Engineer: The target is a Bacteroidota protein containing an Activator of Hsp90 ATPase homologue 1/2-like C-terminal domain: MIHRIVEKSIMIHVKPEIVWQVFTNARLTRQMGGEYVTDWKTGSAFGWKGLDGRMYTNGKILDLVPGKMIRHDLLNDCNSKEQTAVITYHFHEKQGSTLLQAREEIMYAVTEKQYREVSQGWNAALEAVKQIAEANNIP

The starting nanobody is: QVQLVESGGGLVRTGGSLRLSCAASGSSSVIRATKWYRQAPGLQREWIATIRNNGEVEYASSVEGRFTGSRENEETVYLYLNNLEPEDTAVYYCEVISRHFGLPYWGQGTQVTVSS

Co-folded model of the target and the binder:
Amino acid sequence: MIHRIVEKSIMIHVKPEIVWQVFTNARLTRQMGGEYVTDWKTGSAFGWKGLDGRMYTNGKILDLVPGKMIRHDLLNDCNSKEQTAVITYHFHEKQGSTLLQAREEIMYAVTEKQYREVSQGWNAALEAVKQIAEANNIP
Amino acid sequence: QVQLVESGGGLVRTGGSLRLSCAASGSSSVIRATKWYRQAPGLQREWIATIRNNGEVEYASSVEGRFTGSRENEETVYLYLNNLEPEDTAVYYCEVISRHFGLPYWGQGTQVTVSS
């Protein structure tokens, strides 16, 4: 059951192919403190591994359109396997730039403070993607 | 806005103890773990401990048995440094891991100096 939704976007002044690599190329992704552990196929396991080699999140890829969209969930880290969030990224090309949209569907009750912190977390995450993508643009 | 402040450093003699703290504001409900690092002059930054939101702590072998990490609340963790040696002299930093990836948040660090 969806309780709250956070939806944020950011304009990134490089092509979607470069922004996609921030998620899929570990050399770039590690600049955000870790890397994804997944084969990038619908239905596959999806997780975040920190620079220390430890797993911090788990979930599954729910839908994937290479270079355009990633949809995955986050599971409860206990044995329940309960879905706690569904996250969707859209990579929209805008004349050589990318409008990156992130949407999080929160599956548990949150306070207004908690909701604002999740929202602020997305602002910071999108800014990090922008900085890394723009720093690694090769004309 | 997330802000990280390390404190509790100082000058101690060999065998002494200190308690470091890391306070994170504006992100407490999204934090999954807080990590401690240190950097001695002229050396690469070294990971030393990870304190998970559930209270589990992992240590680097160089400090295991001497350092103890704990979480006080959603915003604050401690690192207890015991039986300090001159090679523990470094600036100590904390970093948070949140449910949202992004640029690492680092504080300015707190200096620990261990005299012989």
């Amino acid at each position: 059951m969806i309780h709250r939704i956070v939806e944020k976007s950011i304009m990134i002044h490089v092509k979607p192919e470069i922004v996609w690599q921030v998620f899929t190329n570990a050399r770039l992704t590690r600049q955000m403190g870790g890397e994804y552990v997944t084969d990038w196929k619908t239905g596959s396991a999806f997780g975040w591994k920190g620079l220390d080699g430890r797993m911090y999140t788990n979930g599954k890829i729910l839908d994937l359109v290479p270079g355009k969209m990633i949809r995955h969930d986050l599971l409860n880290d206990c044995n329940s396997k309960e879905q706690t969030a569904v996250i969707t990224y859209h990579f929209h090309e805008k004349q050589g730039s990318t409008l990156l949209q992130a949407r999080e569907e929160i599956m548990y009750a949150v306070t207004e403070k908690q909701y604002r912190e999740v929202s602020q977390g997305w602002n910071a995450a999108l800014e990090a993607v922008k900085q890394i993508a723009e720093a690694n643009n090769i004309p | 806005q997330v802000q990280l402040v390390e404190s509790g450093g100082g000058l101690v003699r060999t065998g002494g103890s200190l308690r470091l703290s890391c306070a994170a504001s504006g992100s407490s409900s999204v934090i999954r773990a807080t990590k401690w690092y240190r950097q001695a002059p002229g050396l690469q930054r070294e990971w030393i401990a990870t304190i998970r939101n559930n209270g589990e702590v992992e240590y680097a072998s160089s400090v295991e048995g001497r350092f103890t990490g704990s979480r006080e609340n959603e915003e604050t963790v401690y690192l207890y440094l015991n039986n300090l040696e001159p090679e523990d002299t470094a600036v100590y930093y904390c970093e948070v891991i949140s449910r949202h990836f992004g640029l690492p948040y680092w504080g300015q660090g707190t200096q620990v100096t261990v005299s012989s």

How does it sit?

Analyst: Every structure and binding effect here is computed, not measured. Numbering is sequential along each chain, without an antibody scheme. In CDR3, F101 nestles among target F23, M32, Y36, W48, Y89 and V129, while R99 and H100 engage target E104. CDR1 lies along the target helix bearing E117, and CDR2 meets the loop around target Y56.

Engineer: Call the best design so far the template. What about substituting L103F and Y105F in the binder's CDR3? The old residues graze target Q31 and A124, respectively.

Analyst: That mutant is a poorer predicted binder. F103 only brushes target M32, and F105 has no steady partner. Binder P104 gains contact with M32, so the contacts don't explain the decline.

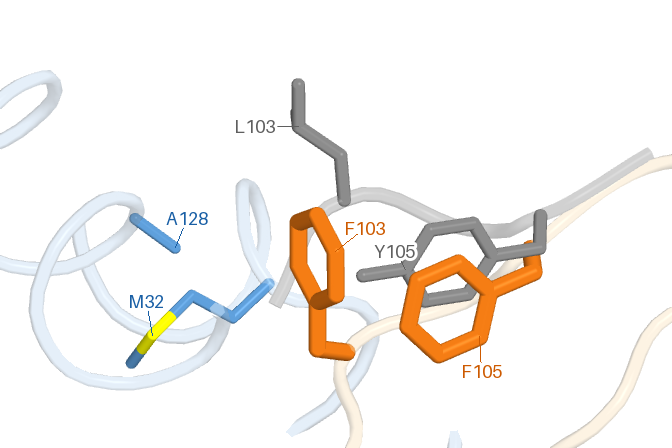
L103F and Y105F near target M32 and A128, with old side chains gray, new ones orange and target residues blue. Each close-up shows one of several predicted models, with close polar atoms joined by dashes; a bond that most other predictions lack is treated as absent in the text.

Engineer: And F101H with Y105F? F101 fills that largely hydrophobic pocket, and Y105 skims target A124.

Analyst: It scores below the template, with no reliable pose. A polar histidine may suit the pocket less well, but Y105F could also contribute.

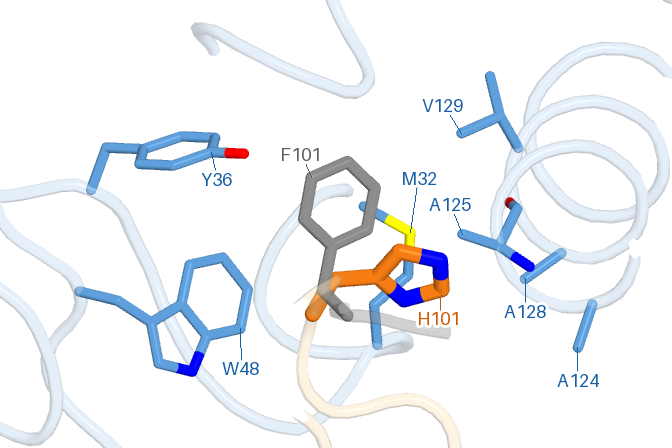
F101H overlaid on the earlier pose, by target M32, Y36 and W48.

Engineer: G26N with H100E? G26 in CDR1 brushes target E117 and Q120. H100 hydrogen-bonds to target E104 and W122 and rests against V118, G121 and W122.

Analyst: This one underperforms badly in silico, and its placement is uncertain. Glutamate beside target E104 could be repelled, though the substitutions aren't separated.

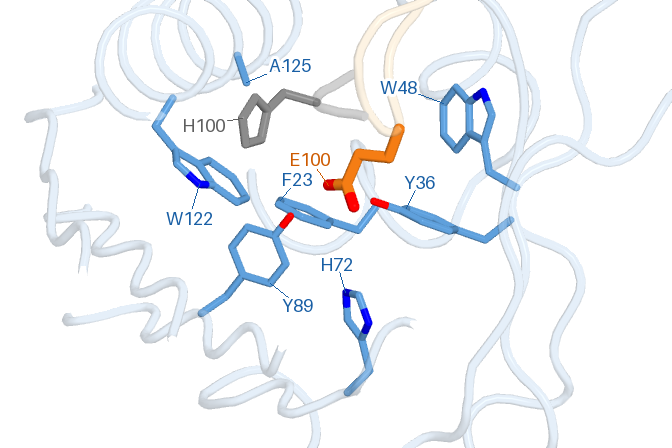
H100E overlaid on the earlier pose, by target Y89, W122 and A125.

Engineer: S28 hydrogen-bonds to target K113 and, through backbone, E117. P104 in CDR3 has no steady partner. What do S28D and P104W do?

Analyst: They give a much poorer predicted binder, without a dependable pose. Either an acid near target E117 or tryptophan's bulk might be responsible.

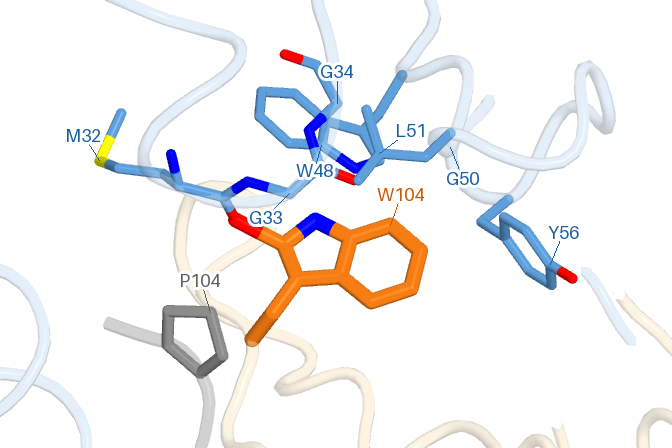
P104W by target M32, G33 and W48.

Engineer: N53R, in CDR2? The asparagine makes no lasting target contact.

Analyst: The mutant outperforms in silico and becomes the template. R53 makes no lasting contact either, but binder R32 gains a hydrogen bond to the backbone of target N76. The benefit may be indirect.

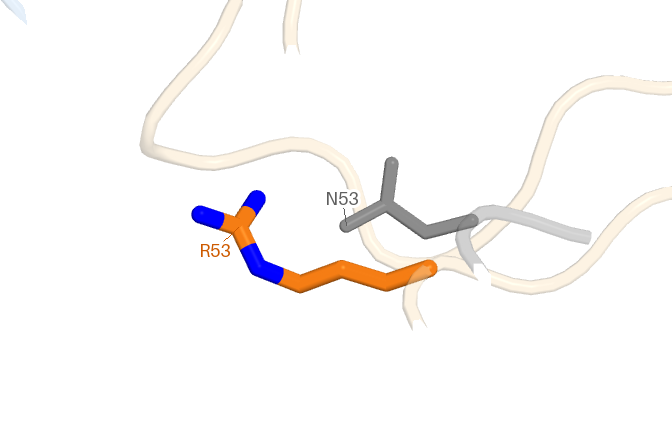
N53R, with no target residue close enough to draw.

Engineer: R99 forms a salt bridge with target E104 and hydrogen-bonds to Y108. How does R99S fare?

Analyst: It scores far below the template. Serine only grazes target T57 and L74. Despite some new packing elsewhere, binder S28 loses its bonds to target K113 and E117, and S29 leaves Q114. The cost may involve this CDR1 shift as well as the missing arginine.

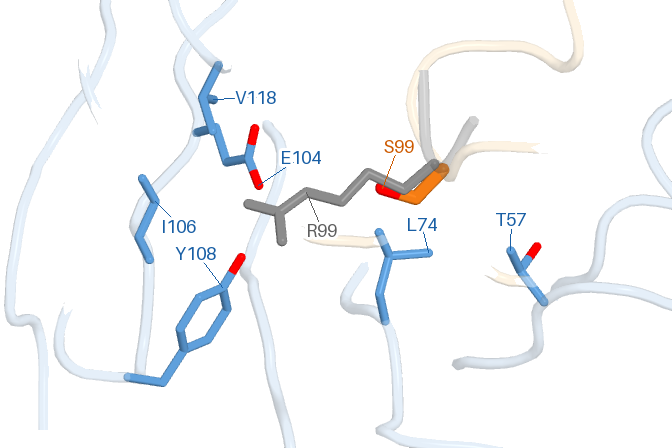
R99S by target T57, L74, E104 and Y108.

Engineer: What about S28T, where the serine bonds to target K113 and E117?

Analyst: A poorer predicted binder results. Threonine merely brushes E117. Binder S27 picks up target E117 and Q120, but R32 loses its bonds to the backbone of target L75 and N76. Perhaps the branched side chain displaces CDR1.

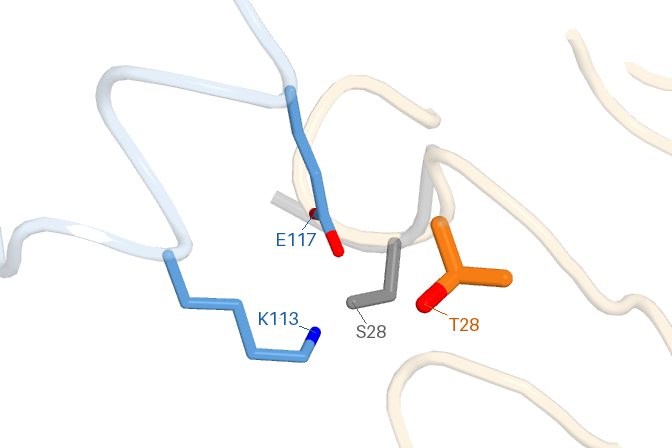
S28T by target K113 and E117.

Engineer: S98T with P104Q, both in CDR3? S98 has no steady partner, and P104 just skims target Q31.

Analyst: This mutant scores far above the template and replaces it. T98 stays unengaged, and Q104 grazes target G33. However, binder L103 now packs against target A124 and A125, and R32 bonds to the Y56 backbone, while F101 leaves W48. The loop may settle better, but neither substitution can be credited alone.

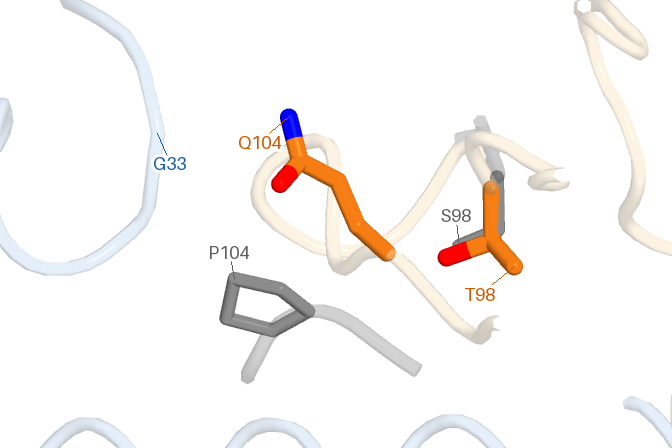
P104Q and S98T near target G33, with the old binder overlaid on the new pose.

Engineer: S29D with L103S? S29 touches target Q114 and hydrogen-bonds to E117, and L103 covers those alanines.

Analyst: It is a far poorer predicted binder, with no trustworthy pose. Aspartate would face an acid, and serine would give up hydrophobic packing. Either could hurt.

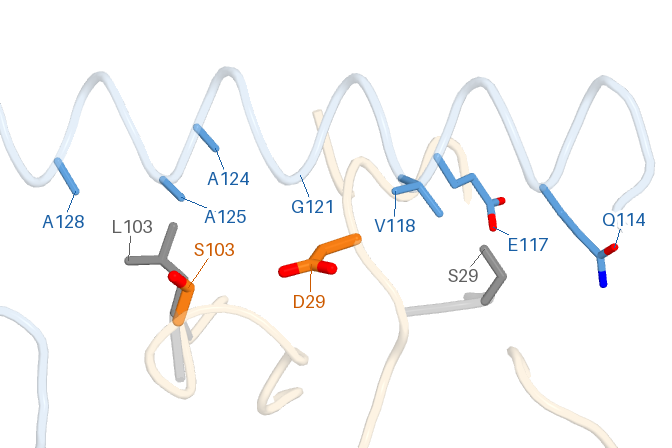
S29D and L103S overlaid on the earlier pose, by target E117, A124 and A125.

Engineer: Y105 only skims target A124. What happens with Y105R?

Analyst: The mutant underperforms sharply in silico. Arginine finds no steady partner, and binder L103 slips off target A125. The tyrosine may support the loop's shape, since its own contact explains little.

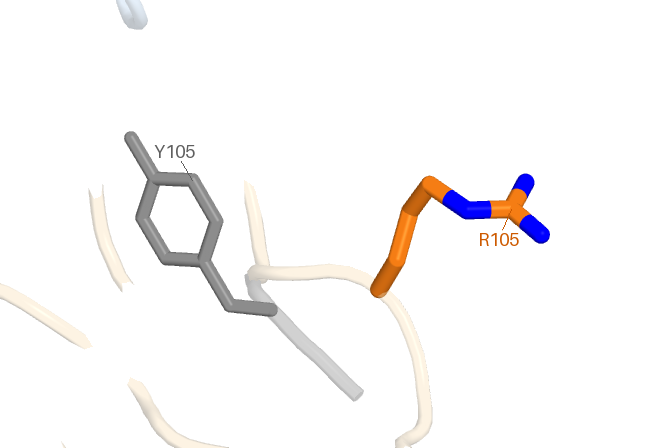
Y105R, with the old binder overlaid on the new pose and no target residue close enough to draw.

Engineer: And F101N? The ring currently contacts target F23, M32, Y36, Y89 and V129.

Analyst: It scores below the template. Asparagine keeps M32 and hydrogen-bonds to Y36 and Y89, but loses F23 and V129. Binder R32 also loses its bond to target Y56. Polar bonds apparently don't make up for the ring's packing, which fits the histidine result.

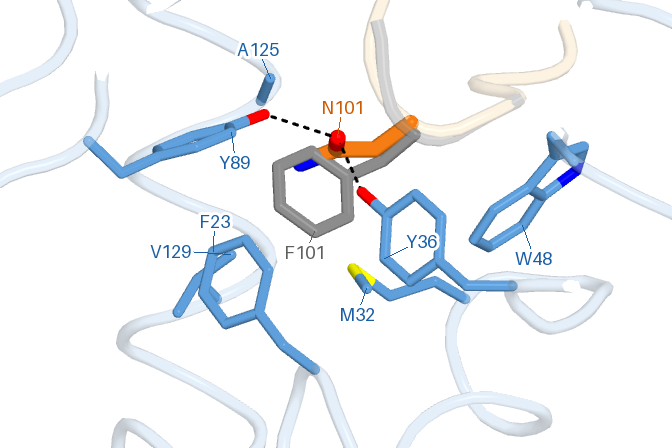
F101N among target F23, M32, Y36, Y89 and V129.

Engineer: S28A with R32E, in CDR1? S28 bonds to target K113 and E117. R32 touches target T57 and bonds to the backbone of Y56, L75 and N76.

Analyst: Together they make a better predicted binder, the new template. A28 keeps only the backbone bond to E117, and E32 only the T57 contact. Meanwhile, binder S27 bonds to the target G121 backbone, S29 packs against E117, and K35 bonds to Y56. A reseated CDR1 may outweigh the lost bonds, though the substitutions' shares are unknown.

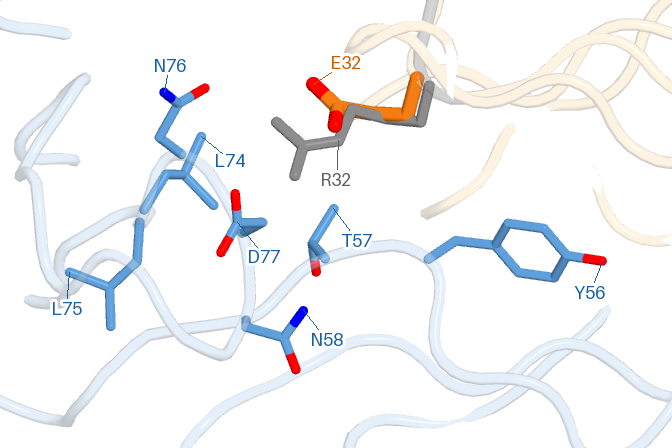
R32E by target Y56, T57, L75 and N76.

Engineer: What about reverting with E32R and R53N? E32 rests on target T57, and R53 grazes Y108.

Analyst: That underperforms in silico. R32 regains its bonds to the target backbone and N53 has no steady partner, while binder W47 leaves target R54 and H100 leaves A125. Restoring hydrogen bonds seems insufficient, though either reversion could carry the cost.

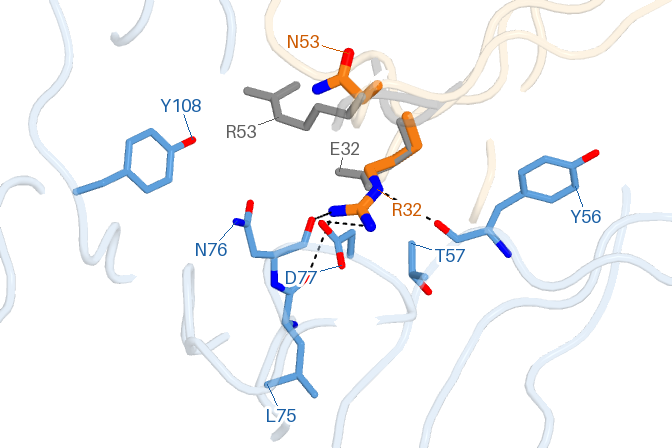
E32R and R53N by target T57, N76 and Y108.

Engineer: R53Y with I97R? R53 brushes target Y108, and I97 in CDR3 lies against target Y56.

Analyst: The mutant falls far below the template in score. Y53 bonds to target N76 and the D77 backbone, and R97 keeps Y56 while bonding to the G33 backbone. Binder H100 again leaves target A125. Burying arginine may be costly, but the contacts give no clear explanation.

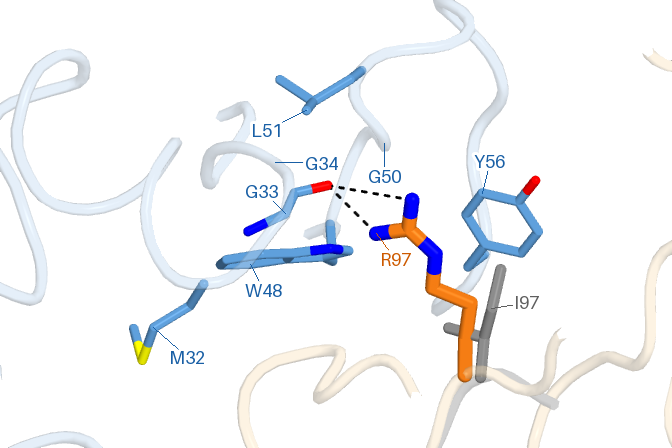
I97R by target G33, W48 and Y56.

Engineer: R52I with L103F? R52 in CDR2 bonds to the target M55 backbone and lies on Y56. L103 covers target A124, A125 and A128.

Analyst: The pair gives a much poorer predicted binder. I52 touches only target R54, and F103 loses A125. The recently gained contacts of binder S27, S29 and K35 also go. Isoleucine cannot supply arginine's hydrogen bond, and phenylalanine may fit the helix less well. Both could matter.

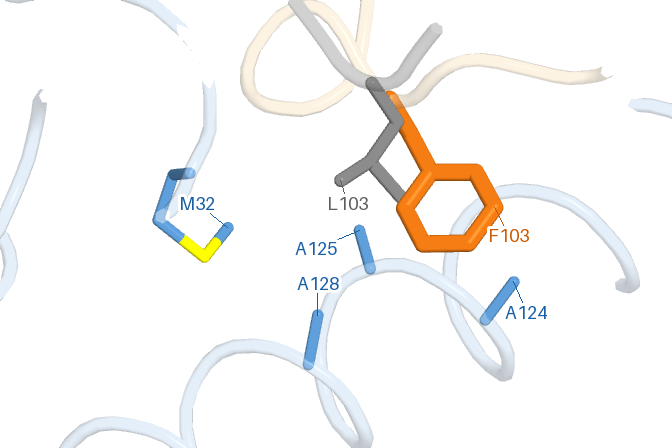
L103F by target M32, A124, A125 and A128.

Engineer: G26N with G102L? G26 skims target E117 and Q120, and G102 in CDR3 skims target M32 and W48.

Analyst: It scores below the template. N26 grazes E117, L102 packs against target G33 and Y56, and binder F101 regains target W48. Yet those same S27, S29 and K35 contacts disappear. Replacing either glycine might disturb how the loops sit.

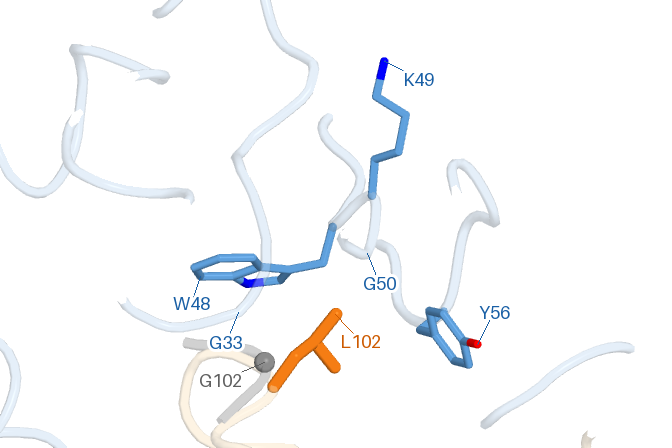
G102L by target G33, W48 and Y56.

Engineer: And R99T? The arginine touches target L74, pairs with E104 and bonds to Y108.

Analyst: It scores about level with the template, which stays. Threonine only brushes target T57 and L74, while binder S27, V30 and H100 trade contacts. The salt bridge therefore seems dispensable here. Serine's large drop came in an earlier template, so the difference could reflect either side chain or context.

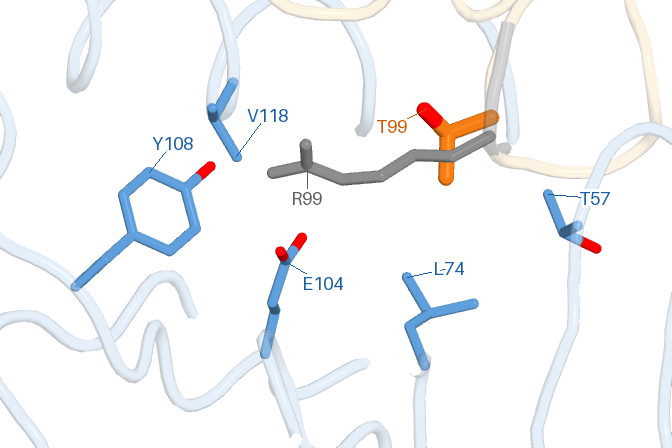
R99T by target T57, L74, E104 and Y108.

Engineer: Which design comes out best overall?

Analyst: The one carrying S28A, R32E, N53R, S98T and P104Q. It is a far better predicted binder than the start, with a confidently modelled interface: QVQLVESGGGLVRTGGSLRLSCAASGSASVIEATKWYRQAPGLQREWIATIRRNGEVEYASSVEGRFTGSRENEETVYLYLNNLEPEDTAVYYCEVITRHFGLQYWGQGTQVTVSS

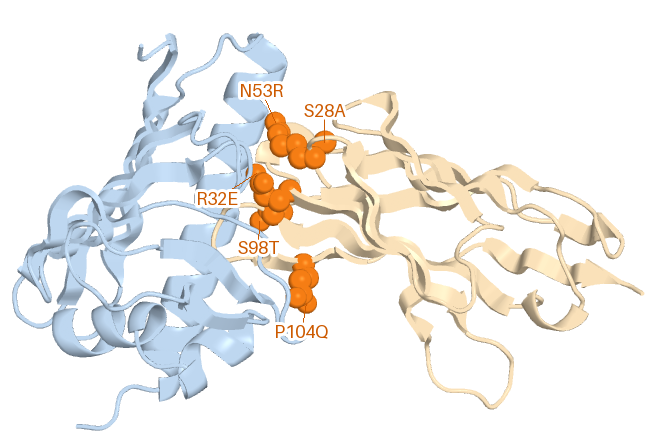
The final complex, with the target pale blue, the binder pale orange and side chains that differ from the start as orange spheres.

Engineer: So what does this target want?

Analyst: The predictions favor a hydrophobic ring at binder 101, in the pocket of target F23, M32, Y36 and Y89. They also favor histidine at 100 by target E104 and W122, leucine at 103 against the helix alanines, and tyrosine at 105 despite its sparse contact. Small, neutral side chains at binder 28 and 29 suit the helix around target E117, while binder R52 and I97 hold target Y56. Binder R53, E32 with A28, and T98 with Q104 seem to help through loop placement, and position 99 can take arginine or threonine.

The predictions argue against polar residues at binder 101, threonine at 28, serine at 99 and arginine at 105. Acids facing target E117 or E104, and bulk replacing the loop glycines, also look unfavorable, though that evidence comes from paired substitutions. Extra hydrogen bonds alone don't ensure a better predicted binder.